Q: What chemical problem does this site pose? The target is a putative gamma-glutamylcyclotransferase from Pseudomonadota, and the chain shown may be only one domain of it. The binder is a 63-residue minibinder.
Target sequence: MQNNDADALVNLRPENLFIYGSLAPGCPNHHIVDHIQGEWQPGTVEGYLVPKGWGAAMGFPGIVVTGSTKPKEKVKGMMLSSSQLRDNWAMLDDFEGEQYERIIVPVKLESGHIVDAYIYQIKPSK
Starting binder sequence: QRAYRGMSEASRRDLARIRIKRKIIEPLEDMVEDLEENAPDSEIAKEIIKRLEEIKKIVAALP

A: The patch mixes two characters. Ile32, Trp54, Ala57, Met58, Ala90, Met91 and Phe95 of the target offer a greasy surface, while Asp87, Asp94, Glu96 and Glu98 bring negative charge. His31, His35 and Gln99 add polar groups, and Gly53 sits in a loop. A binder has to cover the greasy part without stranding the polar groups. The starting design does this mainly with a loop near its front end and the long helix 1, while helix 2 adds a touch from Ala60. Everything said here about binding is computed from modelled structures, and no experiment has tested it.

Q: Start with helix 1. Claim: the Lys21Phe mutant is a better binder than the running best, which for now is the starting design. Agree or disagree?

A: Disagree; it's predicted to be about equal. Lys21 of the binder has no steady contact with the target, and the model doesn't place Phe21 with confidence either. The likely reason is that there was little to lose, and the new ring finds no clear partner. The starting design remains the running best.

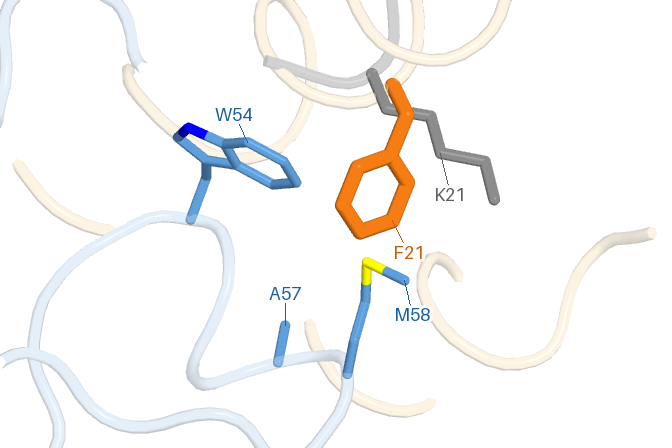
Lys21Phe on the binder, with the old side chain in gray, the new one in orange, and target residues Trp54, Ala57 and Met58 in blue. Here and below, any dashes link polar atoms that lie close in one sampled model; the discussion ignores those that don't recur across predictions.

Q: Same position, different ring. Tag the Lys21His mutant with one of: better, worse, tie.

A: Worse, by prediction. Lys21 makes no steady contact to begin with, and His21 has no reliable position in the model. The contacts therefore don't explain the drop, nor why histidine should fare worse than phenylalanine here. The starting design stays.

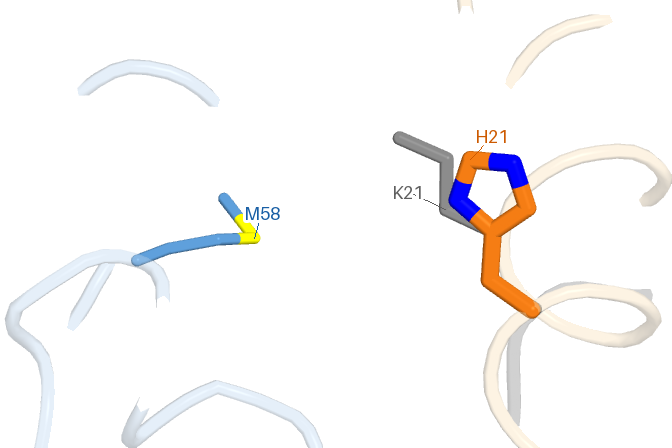
Lys21His on the binder, with target residue Met58.

Q: Now the loop ahead of helix 1. Good or bad for binding: Met7Ile?

A: Bad, according to the model. Met7 of the binder packs against Ile32, His35 and Met91 of the target. Ile7 is also hydrophobic, but its placement is uncertain, so none of those contacts can be counted on. Isoleucine is shorter and branched, and probably can't replace the reach of methionine's long, flexible chain. The substitution is dropped.

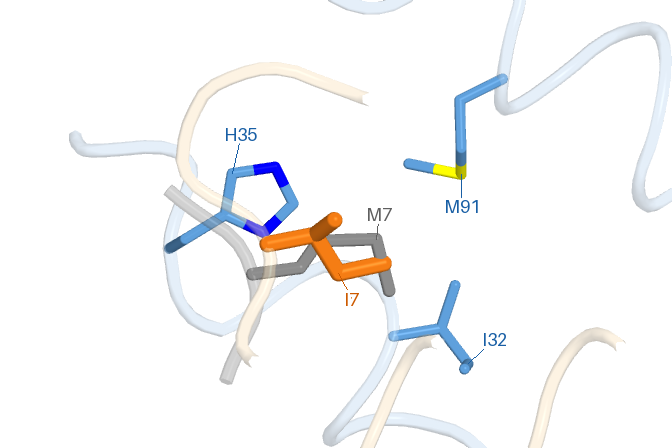
Met7Ile on the binder, with target residues Ile32, His35 and Met91.

Q: Further along helix 1, take Glu29Leu. If this mutant were made, would it lose grip on the target?

A: No, its grip is expected to stay the same. Glu29 of the binder packs on Gly53 of the target and hydrogen-bonds to Gln99. Leu29 can't make that hydrogen bond, and the model is unsure where it lies. Since the prediction is level, the polar contact may be worth little in this form, or leucine's greasier surface may make up for it. The running best is unchanged.

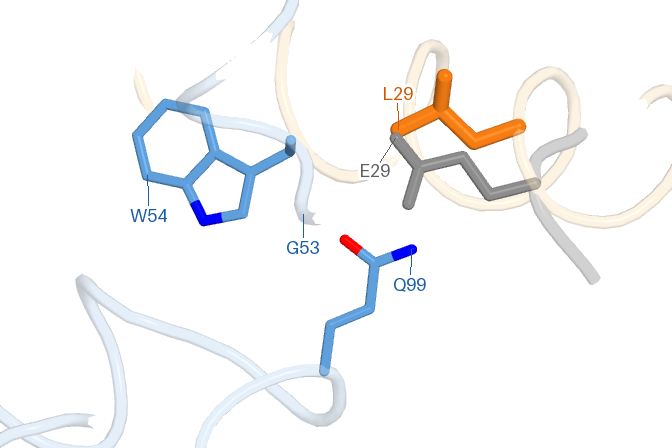
Glu29Leu on the binder, with target residues Gly53, Trp54 and Gln99.

Q: Claim: the Glu29Lys mutant is a better binder than the running best. Agree or disagree?

A: Disagree; it is predicted to bind worse. The contacts of Glu29 with the target's Gly53 and Gln99 are again no longer seen, and Lys29 has no dependable position. Leucine gives up the same contacts at no predicted cost, so their loss alone isn't the answer. The reversed charge may be, since the target's own Lys52 lies in this neighbourhood and like charges repel. Glu29 stays.

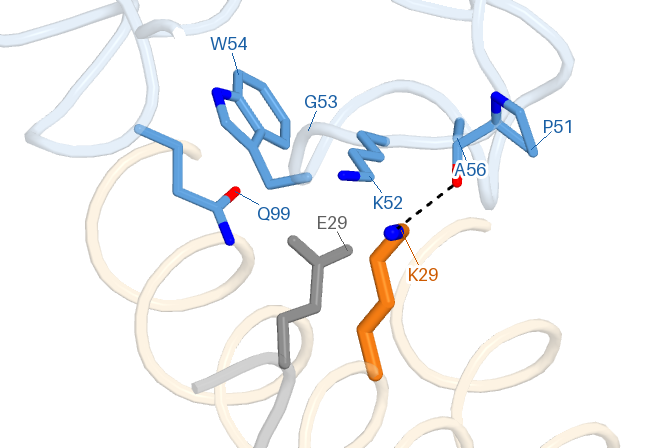
Glu29Lys on the binder, with target residues Pro51, Lys52, Gly53, Trp54, Ala56 and Gln99.

Q: Back to the loop. Tag the Met7Asn mutant with one of: better, worse, tie.

A: Worse, the model says. Met7 lies among Ile32, His35 and Met91 of the target, and Asn7 isn't confidently placed against any of them. Asparagine is both shorter and polar, a poor match for a largely greasy contact. Together with the isoleucine result, this suggests that position 7 needs length as well as hydrophobic character. Met7 is kept.

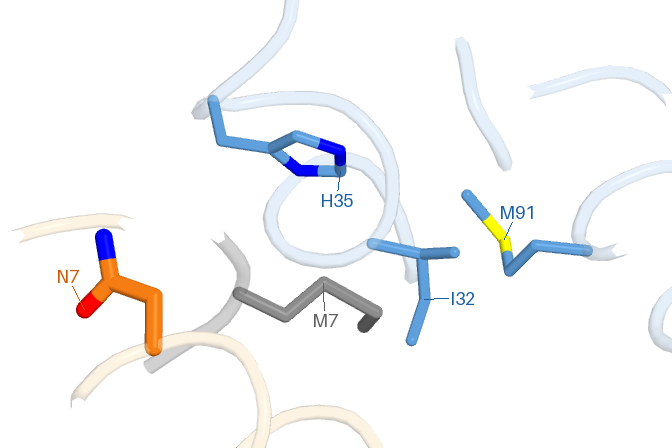
Met7Asn on the binder, with target residues Ile32, His35 and Met91.

Q: Position 4 is in the same loop. Good or bad for binding: Tyr4Phe?

A: Neither good nor bad, as predicted. Tyr4 of the binder packs on Met91 of the target and hydrogen-bonds to Asp94. Phenylalanine lacks the hydroxyl, so that hydrogen bond has to go, and the model doesn't fix the new ring in place. The level result hints that the hydrogen bond adds little overall. Tyr4 stays in the running best.

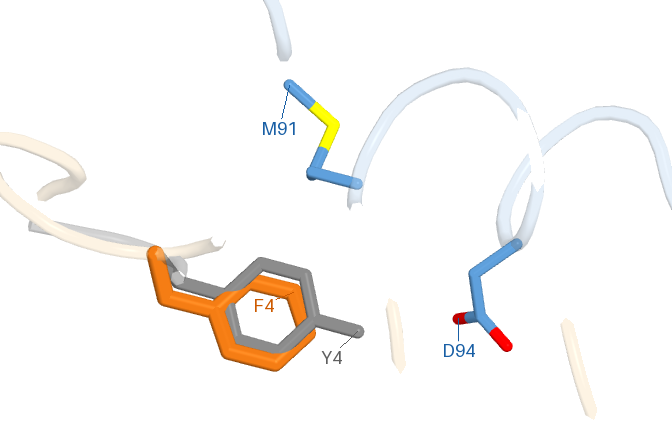
Tyr4Phe on the binder, with target residues Met91 and Asp94.

Q: In helix 1, consider Ile18Phe. If this mutant were made, would it lose grip on the target?

A: Yes, its grip is expected to loosen. Ile18 of the binder packs against Trp54 and Phe95 of the target, whereas Phe18 has no settled position there. Both side chains are hydrophobic, so size is the likelier trouble: the larger ring may not fit the space that isoleucine fills. Ile18 is kept.

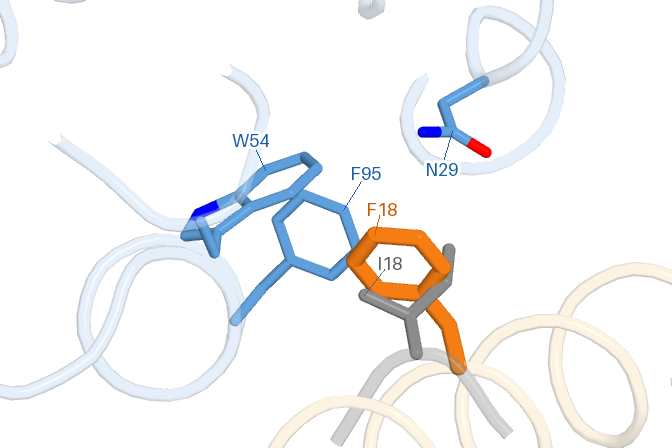
Ile18Phe on the binder, with target residues Asn29, Trp54 and Phe95.

Q: Claim: the Tyr4Trp mutant is a better binder than the running best. Agree or disagree?

A: Disagree; the prediction is about equal. The contacts of Tyr4 with the target's Met91 and Asp94 aren't confidently replaced, because Trp4 has no clear placement. Phenylalanine also came out level here, so position 4 seems to tolerate a change of aromatic ring. The running best is still the starting design.

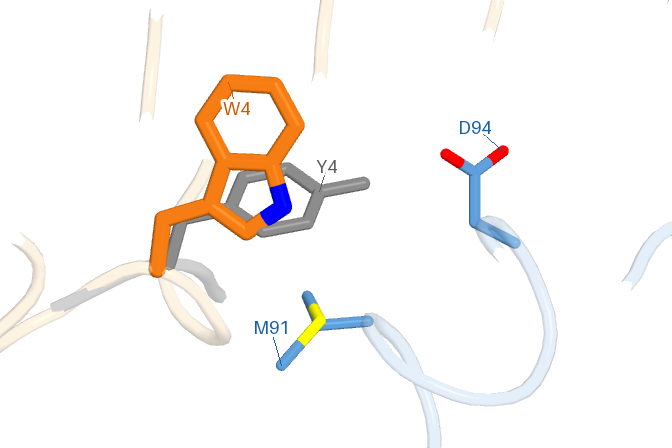
Tyr4Trp on the binder, with target residues Met91 and Asp94.

Q: Asp14 lies near the start of helix 1. Tag the Asp14Pro mutant with one of: better, worse, tie.

A: Worse, by prediction. Asp14 of the binder hydrogen-bonds to His31 of the target and packs on it. Proline has no polar side-chain group to make that bond, and it also tends to disturb a helix, so either effect could contribute. The model gives Pro14 no firm position. Asp14 stays.

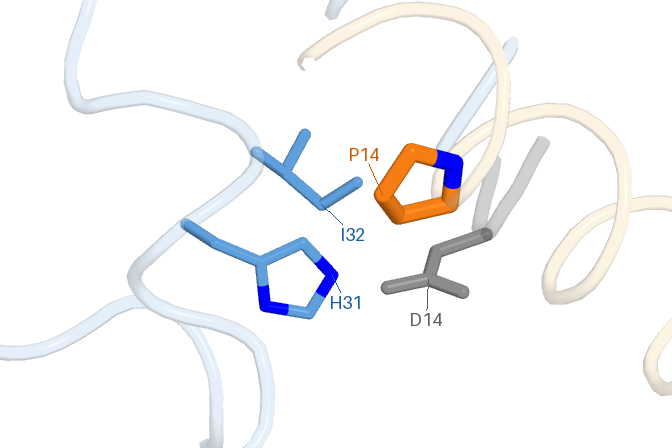
Asp14Pro on the binder, with target residues His31 and Ile32.

Q: One residue on, good or bad for binding: Leu15Phe?

A: Good, the model predicts. Leu15 of the binder packs on Met91 and Phe95 of the target. Phe15 keeps both and also reaches Ile32 and Asp94. A larger aromatic side chain probably covers more of this greasy surface. The substitution is carried forward, and the running best now has Phe15.

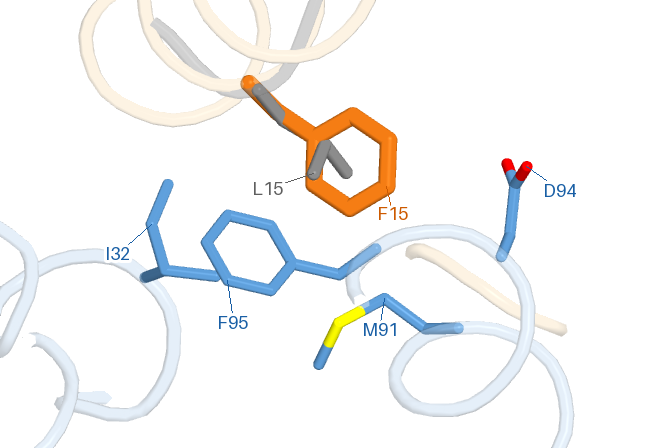
Leu15Phe on the binder, with target residues Ile32, Met91, Asp94 and Phe95.

Q: With Phe15 in place, take Arg19Lys in helix 1. If this mutant were made, would it lose grip on the target?

A: No, its grip is predicted to stay the same. Arg19 of the binder forms a salt bridge with Asp94 of the target, and Lys19 forms one too, packing on the same residue. Keeping the positive charge is the likely reason for the level result. Arg19 remains in the running best.

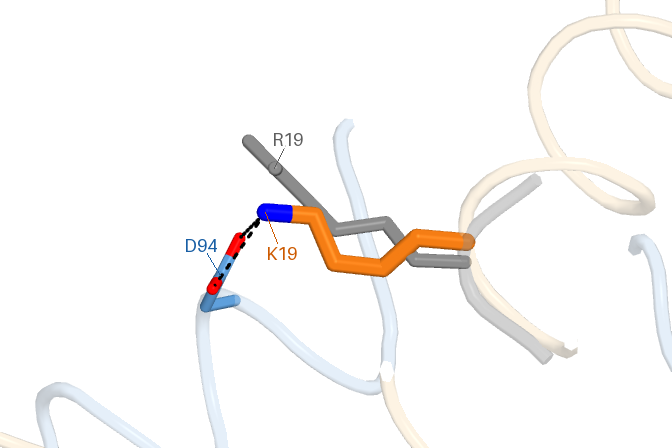
Arg19Lys on the binder, with target residue Asp94.

Q: Return to position 29. Claim: the Glu29Gln mutant is a better binder than the running best. Agree or disagree?

A: Agree, it is predicted to bind better. In the running best, Glu29 of the binder hydrogen-bonds to the backbone of Gly53 and to Gln99 of the target, and packs on Gly53. Gln29 keeps both hydrogen bonds, though not the packing. Elsewhere, the binder's Lys21 now packs on Met58 and its Ile25 on Ala57. Glutamine is about the size of glutamate but uncharged, so a neutral polar group probably suits this spot better. Gln29 is carried forward.

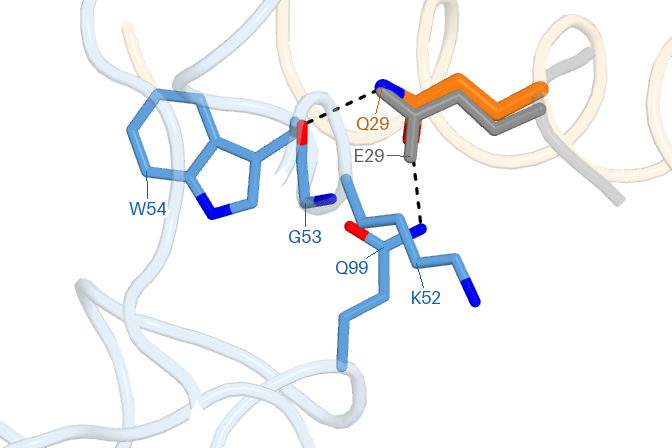
Glu29Gln on the binder, with target residues Lys52, Gly53, Trp54 and Gln99.

Q: Now a double mutant, Phe15Asp with Gln29Tyr. Tag it with one of: better, worse, tie.

A: Worse, and by a large predicted margin. Phe15 of the binder loses its packing on Ile32, Met91, Asp94 and Phe95 of the target, and Gln29 loses its hydrogen bonds to Gly53 and Gln99. Neither replacement is confidently placed. Putting a negative charge among greasy residues and close to the target's Asp94 is plausibly harmful, but the two substitutions were made together, so the damage can't be divided between them. Phe15 and Gln29 both stay.

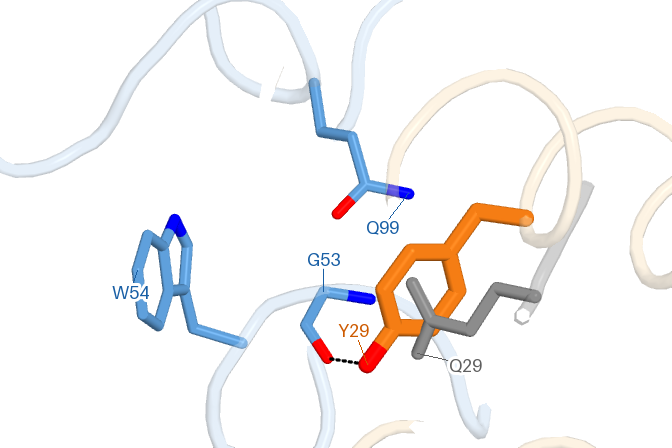
Gln29Tyr on the binder, from the double mutant, with target residues Gly53, Trp54 and Gln99.

Q: Helix 2 next. Good or bad for binding: Lys56Ala?

A: Good, as predicted. Yet Lys56 of the binder only grazes Ala57 of the target, and Ala56 does the same. The one other change is a loss, as the binder's Lys21 no longer packs on Met58. The contacts don't explain the gain. Ala56 joins the running best all the same.

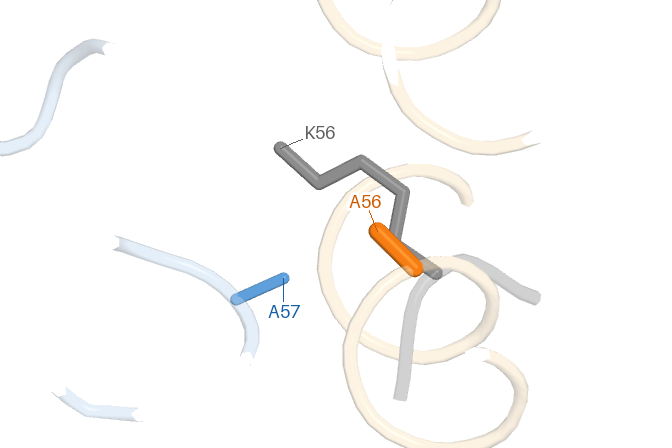
Lys56Ala on the binder, with target residue Ala57.

Q: Another pair: Ala3Ile in the loop and Asp14Ser in helix 1. If this mutant were made, would it lose grip on the target?

A: No, its grip is expected to tighten. Ala3 of the binder packs on Ala90 and Met91 of the target, and Ile3 adds contact with Asp94. Ser14 keeps both the hydrogen bond to His31 and the packing on it that Asp14 had. The binder's Met7 also packs on Met91 in this model. Isoleucine's larger hydrophobic surface may help, but the pair was changed together, so neither substitution can claim the gain. Both are carried forward.

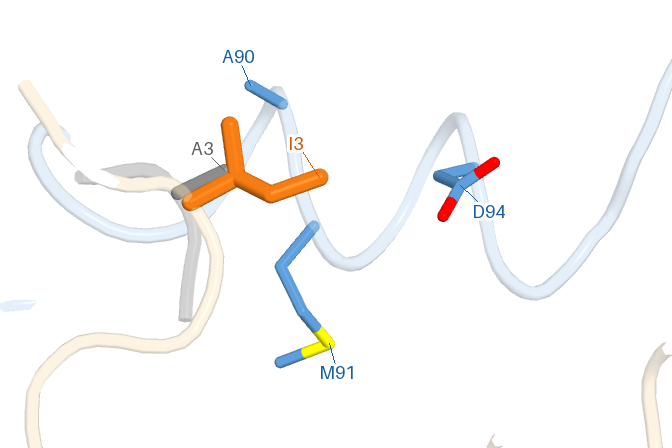
Ala3Ile on the binder, from the double mutant, with target residues Ala90, Met91 and Asp94.

Q: That leaves Ser14 to probe on its own. Claim: the Ser14Ala mutant is a better binder than the running best. Agree or disagree?

A: Disagree; it is predicted to bind worse. Ser14 of the binder hydrogen-bonds to His31 of the target and packs on it. Ala14 does neither, and only brushes Ile32. Alanine is serine without the hydroxyl, so the lost hydrogen bond is the likely cost. Ser14 stays.

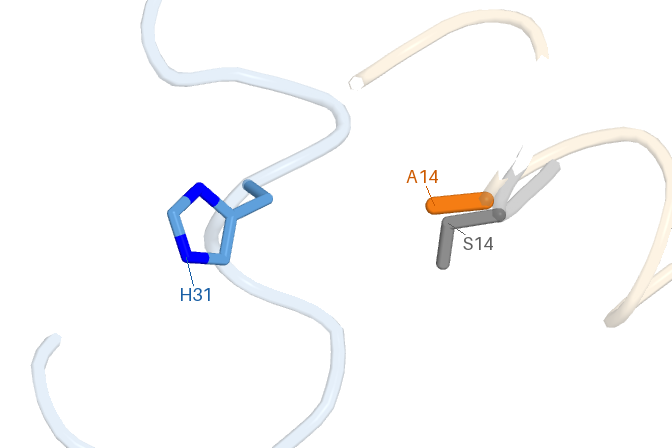
Ser14Ala on the binder, with target residue His31.

Q: Proline 27 lies within helix 1. Tag the Pro27Ile mutant with one of: better, worse, tie.

A: Better, by prediction. Neither Pro27 nor Ile27 of the binder has a steady contact with the target, so the interface doesn't explain it. One possible reason lies inside the binder: proline fits poorly within a helix, and isoleucine may let helix 1 hold its shape better. Ile27 is carried forward.

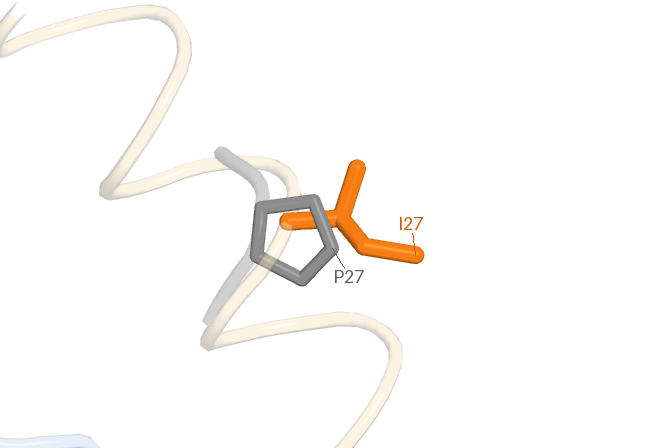
Pro27Ile on the binder, with no target residue close enough to be drawn.

Q: Which design is the overall best, and how does it compare with the start?

A: It is the last running best, with Ala3Ile, Asp14Ser, Leu15Phe, Pro27Ile, Glu29Gln and Lys56Ala. It is predicted to bind far better than the starting design, and its modelled interface is confident.
Final binder sequence: QRIYRGMSEASRRSFARIRIKRKIIEILQDMVEDLEENAPDSEIAKEIIKRLEEIAKIVAALP

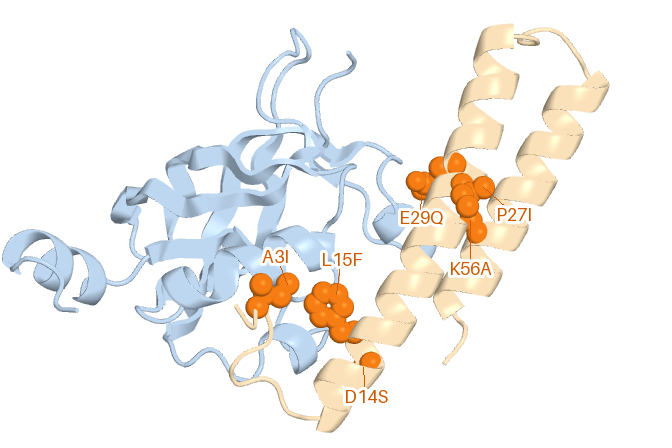
The whole final complex, with the target in pale blue, the binder in pale orange, and the side chains that differ from the start as orange spheres.

Q: What, then, does this target want from a binder?

A: The predictions favor a greasy core with polar contacts around it. At position 15, a large aromatic suits the surface formed by the target's Ile32, Met91 and Phe95. Position 7 favors methionine over the shorter isoleucine and asparagine, and position 18 favors isoleucine over a bulkier phenylalanine. Position 4 accepts any of the three aromatics tried.

Around that core, position 19 wants a positive charge facing the target's Asp94, and arginine and lysine serve equally. Position 14 wants a small polar group that can hydrogen-bond to His31; serine beats alanine there, though serine was never compared with aspartate on its own. Position 29 favors neutral glutamine, which keeps its hydrogen bonds to Gly53 and Gln99, over glutamate or lysine. Isoleucine at position 3 is promising, but its share of the gain is unproven.

What to avoid is proline at position 14 and, with less certainty, a negative charge at position 15, which was tried only alongside another change. The gains at positions 27 and 56 are a reminder that a substitution can be predicted to help without any new contact to show for it.